Engineering a Nanobody Against a PepSY Domain-Containing Protein

A protein surface that mixes charged side chains with exposed backbone is well solvated, so a binder must compensate each polar group for the water it displaces. That was the problem at this site on a PepSY domain-containing protein from Methylobacterium, where helix, strands and loops met.

Target sequence: MTGPIRLATITALFVAATAMPARADRAPNAEERTAIEKKLQSEGYTAWESIELEDSGVWEIDDAVGKDGKKYDLRLKSGTYEITDRKAD

Starting nanobody (VHH): QVQLQESGGGLVQAGGSLRLSCVASGRDANLNTVVWFRQAPGKERKFVAAITGGGTYYAESVKGRFTISRDNAKNTVHLQMNSLKPEDTAVYYCHSGSGGLRDGYWGKGTQVTVSS

Co-folded model of the target and the binder:
């Protein structure tokens, strides 16, 4: 039994999303980085892999090393940089 | 550009001591925040100790045996390692920066081997 095989040309017309040109995640600028790093240091975190701002306005800190030497993923509130969530890695 | 160089590694018997140094050189070199990591073959890097503007911090496995200190006159951070155990065998790396591991600078590492 033989079925027809048709060439499917995927014409991606995903021209720039029509949503507002908000970036998904971005790095902190110099002022934001300084404030976030100071907050992390004051809470006893000594190293981290990355700092990124989500579209939601929440800061994500990956693999922050705590006083216990363990890694955590952190979420910080924009504006105040209060730590609102901590998940063991 | 900043360059970090570790030194002071070597072979030592269990119970012995070594003193590691992390020296910064280059333009705008600074050791305000320095973190030591160690990596055994086939393992992930593990945190050892840190010195920051806010103090010193240690992994539980080295607390009481290792001491981190800074000598600003020599632009050097030291890791004094006492009561060494075979489990301390690894390549030791220093990192300098504000804490961001993708930012800042890494040294090339120094081997520490503790024989039983």
């Amino acid at each position: 039994m033989t079925g027809p095989i048709r060439l499917a040309t995927i014409t991606a017309l995903f021209v720039a999303a029509t949503a507002m040109p908000a970036r998904a995640d971005r790095a902190p600028n110099a002022e934001e980085r300084t404030a976030i790093e100071k907050k992390l240091q004051s809470e006893g975190y000594t190293a981290w892999e990355s700092i990124e701002l989500e579209d939601s306005g929440v800061w994500e800190i990956d693999d922050a090393v705590g006083k216990d030497g363990k890694k955590y993923d952190l979420r910080l509130k924009s504006g105040t940089y209060e730590i609102t969530d901590r998940k063991a890695d | 550009q900043v360059q970090l160089q570790e030194s002071g590694g070597g072979l030592v018997q269990a119970g012995g001591s070594l003193r590691l140094s992390c020296v910064a050189s280059g333009r705008d070199a600074n050791l305000n925040t320095v973190v030591w990591f160690r990596q055994a073959p086939g393992k992930e890097r593990k945190f050892v100790a840190a010195i920051t503007g806010g103090g010193t911090y240690y992994a539980e496995s080295v607390k009481g045996r290792f001491t981190i200190s800074r000598d600003n006159a020599k632009n050097t951070v030291h890791l004094q390692m006492n009561s060494l155990k075979p489990e301390d065998t690894a390549v030791y790396y220093c990192h300098s920066g504000s804490g961001g591991l993708r930012d800042g600078y890494w040294g090339k590492g120094t081997q520490v081997t503790v024989s039983s």

Residues were numbered sequentially along each chain, without an antibody scheme. Every structure and every effect on binding came from computation rather than experiment.

In the starting model, the binder's CDR3 loop lay against the target strand around Trp48 and reached the helix bearing Arg33, Glu37 and Gln41. CDR2 covered target Thr46 and Lys67. In the framework, binder Phe47 rested on target Val65 and Gly69, and binder Glu44 formed a salt bridge with target Lys71. Each variant carried mutations in the best binder so far, called the template.

1. The mutations p.Leu101Lys and p.Asp103Asn altered CDR3. Binder Leu101 had lain against target Ala47 and Trp48, hydrogen bonding to the latter backbone to backbone, while binder Asp103 had formed a salt bridge with target Arg33 near the like-charged Glu37. Predicted affinity decreased sharply, and no reliable pose emerged. Charging a nonpolar contact or neutralizing the salt bridge could each have been responsible.

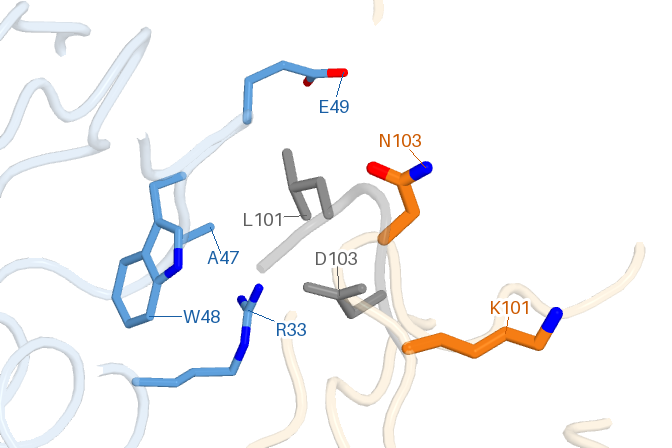
Mutations p.Leu101Lys and p.Asp103Asn are overlaid on the template pose, with old side chains gray, new ones orange, and target Arg33, Ala47 and Trp48 blue. In every panel, a dashed line is a polar contact in that particular model; the text goes by what most predictions agree on, which may be fewer bonds.

2. In p.Arg102Asn with p.Asp103Arg, both original residues had formed salt bridges, to target Glu49 and Arg33 respectively. By the model, this variant was far less likely to bind. Its placement was uncertain, but an arginine facing target Arg33 plausibly turned attraction into repulsion.

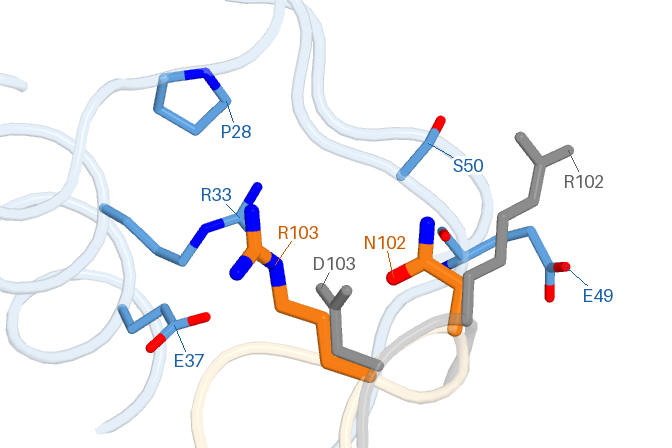
Mutations p.Arg102Asn and p.Asp103Arg are overlaid on the template pose near target Arg33, Glu37 and Glu49.

3. The pair p.Tyr57Met and p.Ser98Gly replaced a CDR2 ring resting on target Thr46 and Lys67, and a CDR3 serine hydrogen bonded to target Glu37 and, through its backbone, Gln41. Predicted affinity decreased, leaving no dependable pose. Methionine lacks a flat packing face and glycine loosens a loop, so either may have contributed.

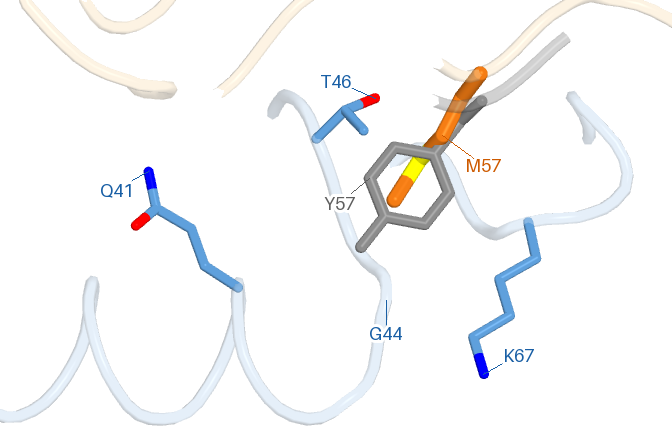
Mutation p.Tyr57Met is shown with target Thr46 and Lys67.

4. The CDR3 partners of target Glu49 and Arg33 were changed by p.Arg102Lys and p.Asp103Tyr. A large decrease in predicted affinity followed, and the contacts could not be assigned. Since lysine preserved the positive charge, suspicion fell more on replacing the small acid with a ring, although neither mutation was isolated.

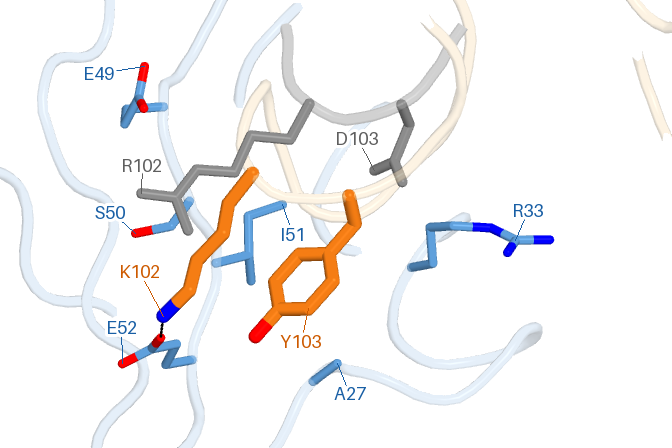
Mutations p.Arg102Lys and p.Asp103Tyr appear with target Arg33 and Glu49.

5. With p.Gly99Tyr, a side chain was added where the CDR3 backbone had hydrogen bonded to the backbone of target Trp48. The model rated binding far less likely and gave no trustworthy pose. Such close approach of the main chains probably left little room for a side chain.

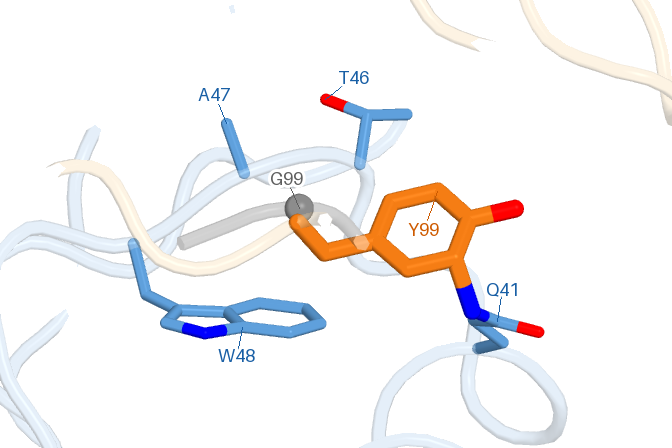
Mutation p.Gly99Tyr is shown with target Gln41, Thr46 and Trp48.

6. The single mutation p.Arg102Tyr replaced the arginine that had lain along target Glu49 and paired with its charge. Predicted affinity fell steeply. Without a reliable structure, loss of charge could not be separated from poor fit, but a rigid ring may have suited this polar spot less than a flexible chain.

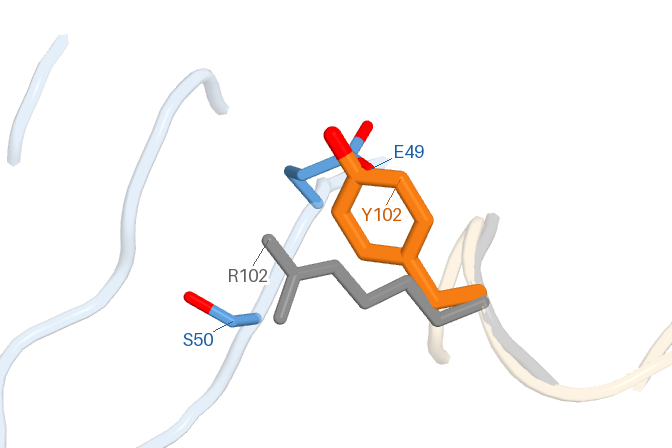
Mutation p.Arg102Tyr is overlaid on the template pose beside target Glu49 and Ser50.

7. Together, p.Gly99Glu and p.Asp103Glu changed the residues bonded to target Trp48 and Arg33. The variant was much less likely to bind, by the model, and had no settled pose. Binder position 103 stayed acidic, which pointed toward crowding at 99, though the longer acid might also have been misaligned.

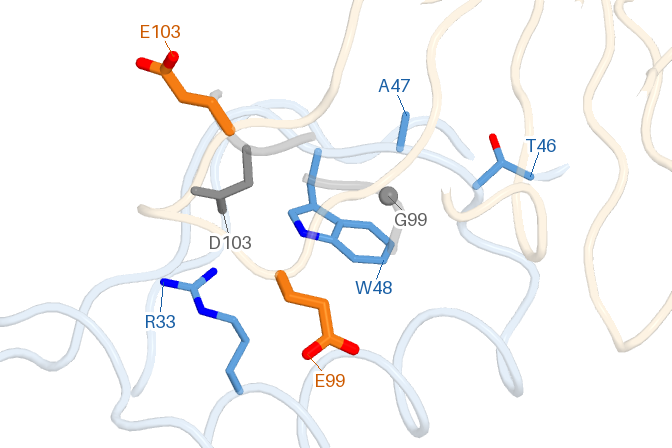
Mutations p.Gly99Glu and p.Asp103Glu are overlaid on the template pose near target Arg33 and Trp48.

8. In p.Ser98Leu, a branched hydrocarbon replaced the hydroxyl that had bonded to target Glu37. Predicted affinity decreased greatly. No contacts could be trusted, but leucine was probably too bulky for this polar space beside the helix.

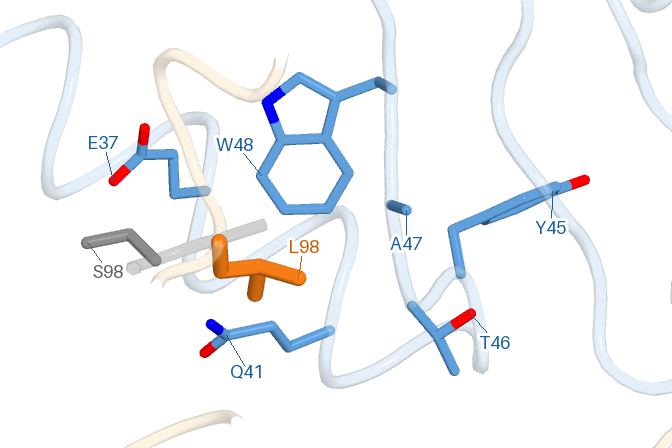
Mutation p.Ser98Leu is overlaid on the template pose beside target Glu37 and Gln41.

9. The mutation p.Tyr57Phe removed the hydroxyl from the CDR2 ring lying on target Thr46 and Lys67. Predicted affinity increased, and this variant became the template. Phenylalanine kept the same packing, while binder Ser98 lost its hydrogen bond to target Glu37. The contacts did not explain the gain, though a ring without a hydroxyl may have been cheaper to desolvate.

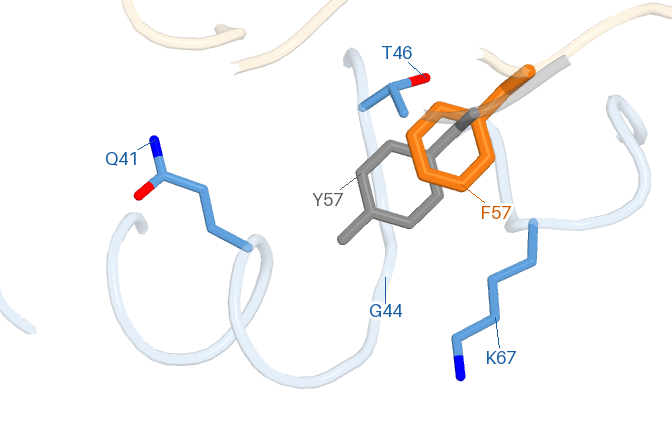
Mutation p.Tyr57Phe appears with target Thr46 and Lys67.

10. This variant combined p.Leu31Thr and p.Thr33Arg in CDR1 with p.Gly55Ser in CDR2. Binder Thr33 had grazed target Thr46, and the others had made no lasting contact. The model judged binding more likely, so all three entered the template. The binder's new Arg33 hydrogen bonded to the backbone of target Thr46, and its Ser98 regained the bond to target Glu37 but lost that to Gln41. Arginine's reach offered a plausible explanation, although indirect effects from binder Thr31 and Ser55, still without steady contacts, remained possible.

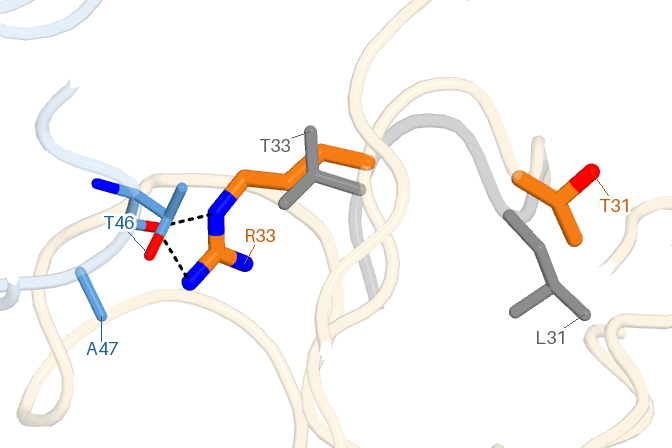
Mutations p.Thr33Arg and p.Leu31Thr are shown with target Thr46 and Ala47.

11. The mutations p.Tyr58Leu, p.Leu101Lys and p.Asp103Ser replaced a CDR2 tyrosine that had brushed target Asp68 and Gly69, along with the CDR3 partners of target Trp48 and Arg33. Predicted affinity dropped heavily, and the pose became unreliable. As in variant 1, lysine at 101 accompanied loss of the acid at 103, suggesting a shared cause.

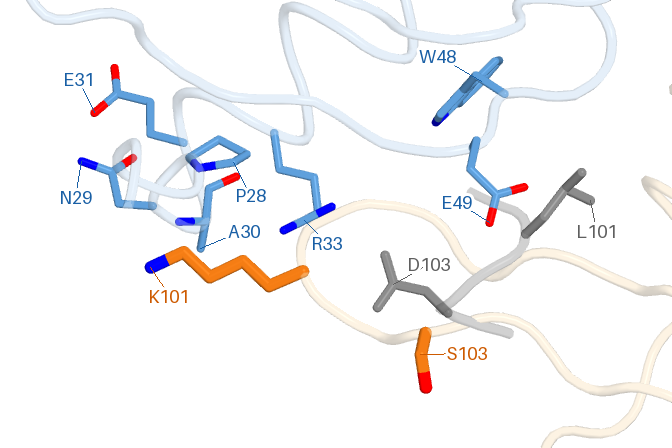
Mutations p.Leu101Lys and p.Asp103Ser are overlaid on the template pose near target Arg33 and Trp48.

12. In p.Gly99Ser, a small side chain was placed at the backbone contact with target Trp48. Binding became far less likely in the model, with no dependable pose. That serine fared poorly, like tyrosine, implied a need for glycine's minimal size or its unusual backbone angles.

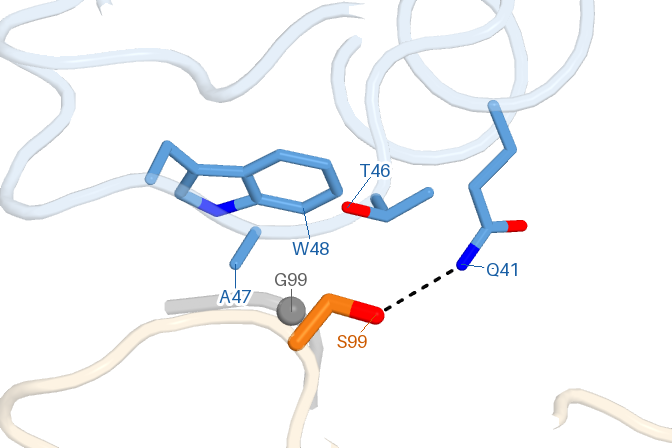
Mutation p.Gly99Ser appears with target Gln41, Thr46 and Trp48.

13. The CDR2 mutations p.Gly54Glu and p.Ser55Gly, the latter a reversion, affected residues with no persistent target contact. An increase in predicted affinity made this the template. Binder Glu54 now rested against target Gln41, while binder Gly55 remained free. The added packing may have helped, as may restoring a flexible glycine next to it.

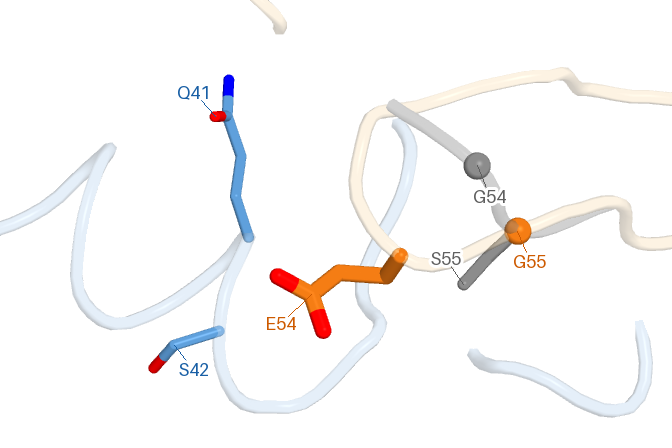
Mutations p.Gly54Glu and p.Ser55Gly are shown near target Gln41 and Ser42, with the old binder overlaid on the new pose.

14. The pair p.Ser98His and p.Leu101Val changed the serine bonded to target Glu37 and the leucine covering target Ala47 and Trp48. Predicted affinity decreased sharply. Histidine still bonded to Glu37, and valine kept the backbone bond and packing with Trp48, but touched target Glu49 instead of Ala47. These modest shifts did not account for so large a loss, although histidine's bulk or valine's shorter reach might have mattered.

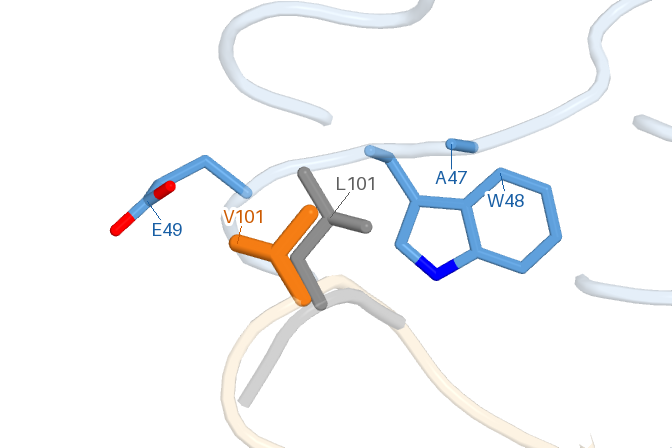
Mutation p.Leu101Val is shown with target Ala47, Trp48 and Glu49.

15. Glutamine replaced the partners of target Gln41 and Glu37 in p.Glu54Gln and p.Ser98Gln. By the model, the variant was far less likely to bind. Binder Gln54 only skimmed target Gln41 and Ser42, and binder Gln98 scarcely met target Glu37. Both contacts had loosened, and the result was again consistent with a preference for a small residue at 98.

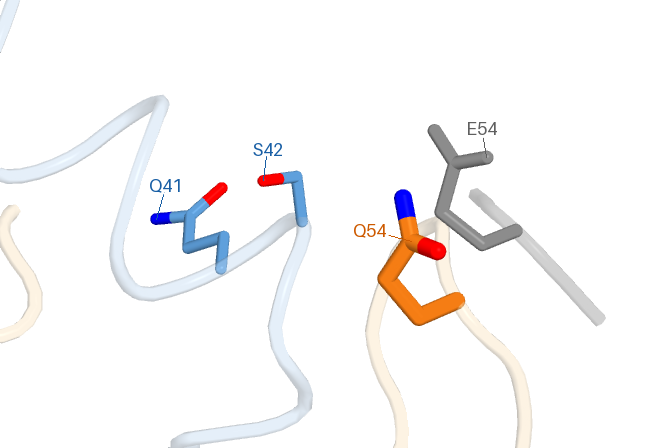
Mutation p.Glu54Gln appears with target Gln41 and Ser42.

16. The mutations p.Arg33Tyr and p.Arg102Gln replaced binder arginines that had bonded to the backbone of target Thr46 and formed a salt bridge with target Glu49. Predicted affinity increased, and both were carried into the template. Binder Tyr33 kept the backbone bond and added packing against target Gln41 and Thr46. Binder Gln102 lay along target Glu49 and hydrogen bonded to its backbone, while binder Ser98 exchanged its bond to target Glu37 for a backbone bond to Gln41. A charge at 102 was therefore dispensable in this setting. Packing combined with backbone recognition probably helped, but the credit could not be divided.

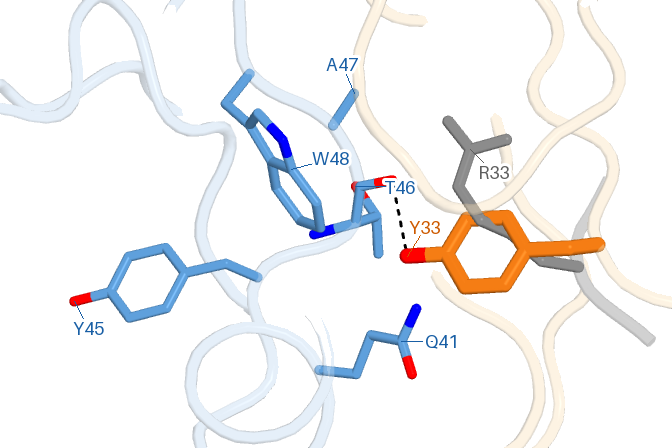
Mutation p.Arg33Tyr is shown with target Gln41 and Thr46.

17. In CDR3, p.Ser98Pro, p.Leu101Val and p.Asp103Tyr altered the partners of target Gln41, Trp48 and Arg33. Predicted affinity fell greatly, and no reliable pose remained. Proline may have distorted the loop, valine shortened a packing side chain, and tyrosine could not form the salt bridge, so any of them could have contributed.

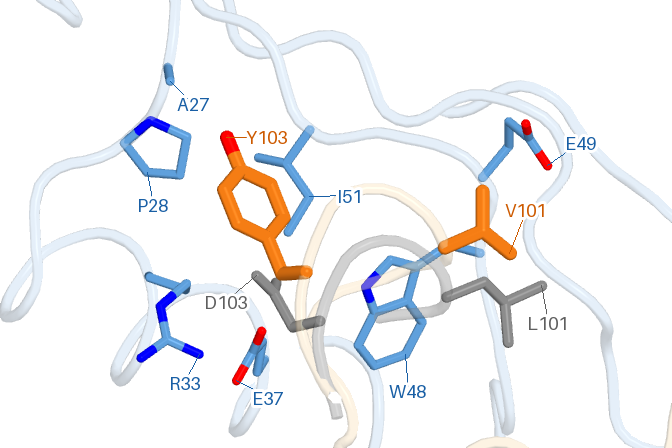
Mutations p.Leu101Val and p.Asp103Tyr appear with target Arg33, Glu37 and Trp48.

The best design was variant 16, which carried p.Leu31Thr, p.Thr33Tyr, p.Gly54Glu, p.Tyr57Phe and p.Arg102Gln relative to the start. Its predicted affinity was far higher than that of the starting nanobody, and its interface was modelled with confidence.

Final sequence: QVQLQESGGGLVQAGGSLRLSCVASGRDANTNYVVWFRQAPGKERKFVAAITGEGTFYAESVKGRFTISRDNAKNTVHLQMNSLKPEDTAVYYCHSGSGGLQDGYWGKGTQVTVSS

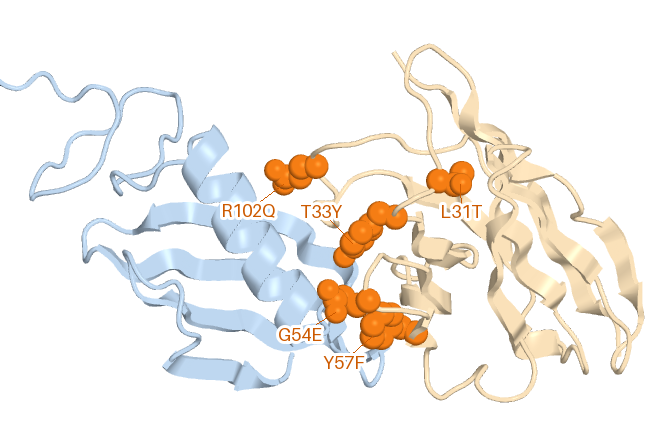
The final complex is shown with the target pale blue, the binder pale orange and side chains differing from the start as orange spheres.

Overall, the predictions favored a CDR3 that met the backbone of target Trp48 through Gly99 and a nonpolar Leu101, with a small serine at 98 and an aspartate at 103 facing target Arg33. Binder position 102 accepted a long, flexible polar residue, arginine or glutamine, against target Glu49. Around this core, the favored binder had Tyr33 packing and hydrogen bonding at target Thr46, Phe57 over target Thr46 and Lys67, and Glu54 against target Gln41. Its framework, never varied, supplied salt bridges from Glu44 and Arg45 to target Lys71 and Glu49, and laid Phe47 on target Val65 and Gly69. The predictions disfavored side chains at binder position 99, bulk at 98 and tyrosine at 102. They also disfavored every variant that replaced Leu101 or Asp103, although neither was ever mutated alone.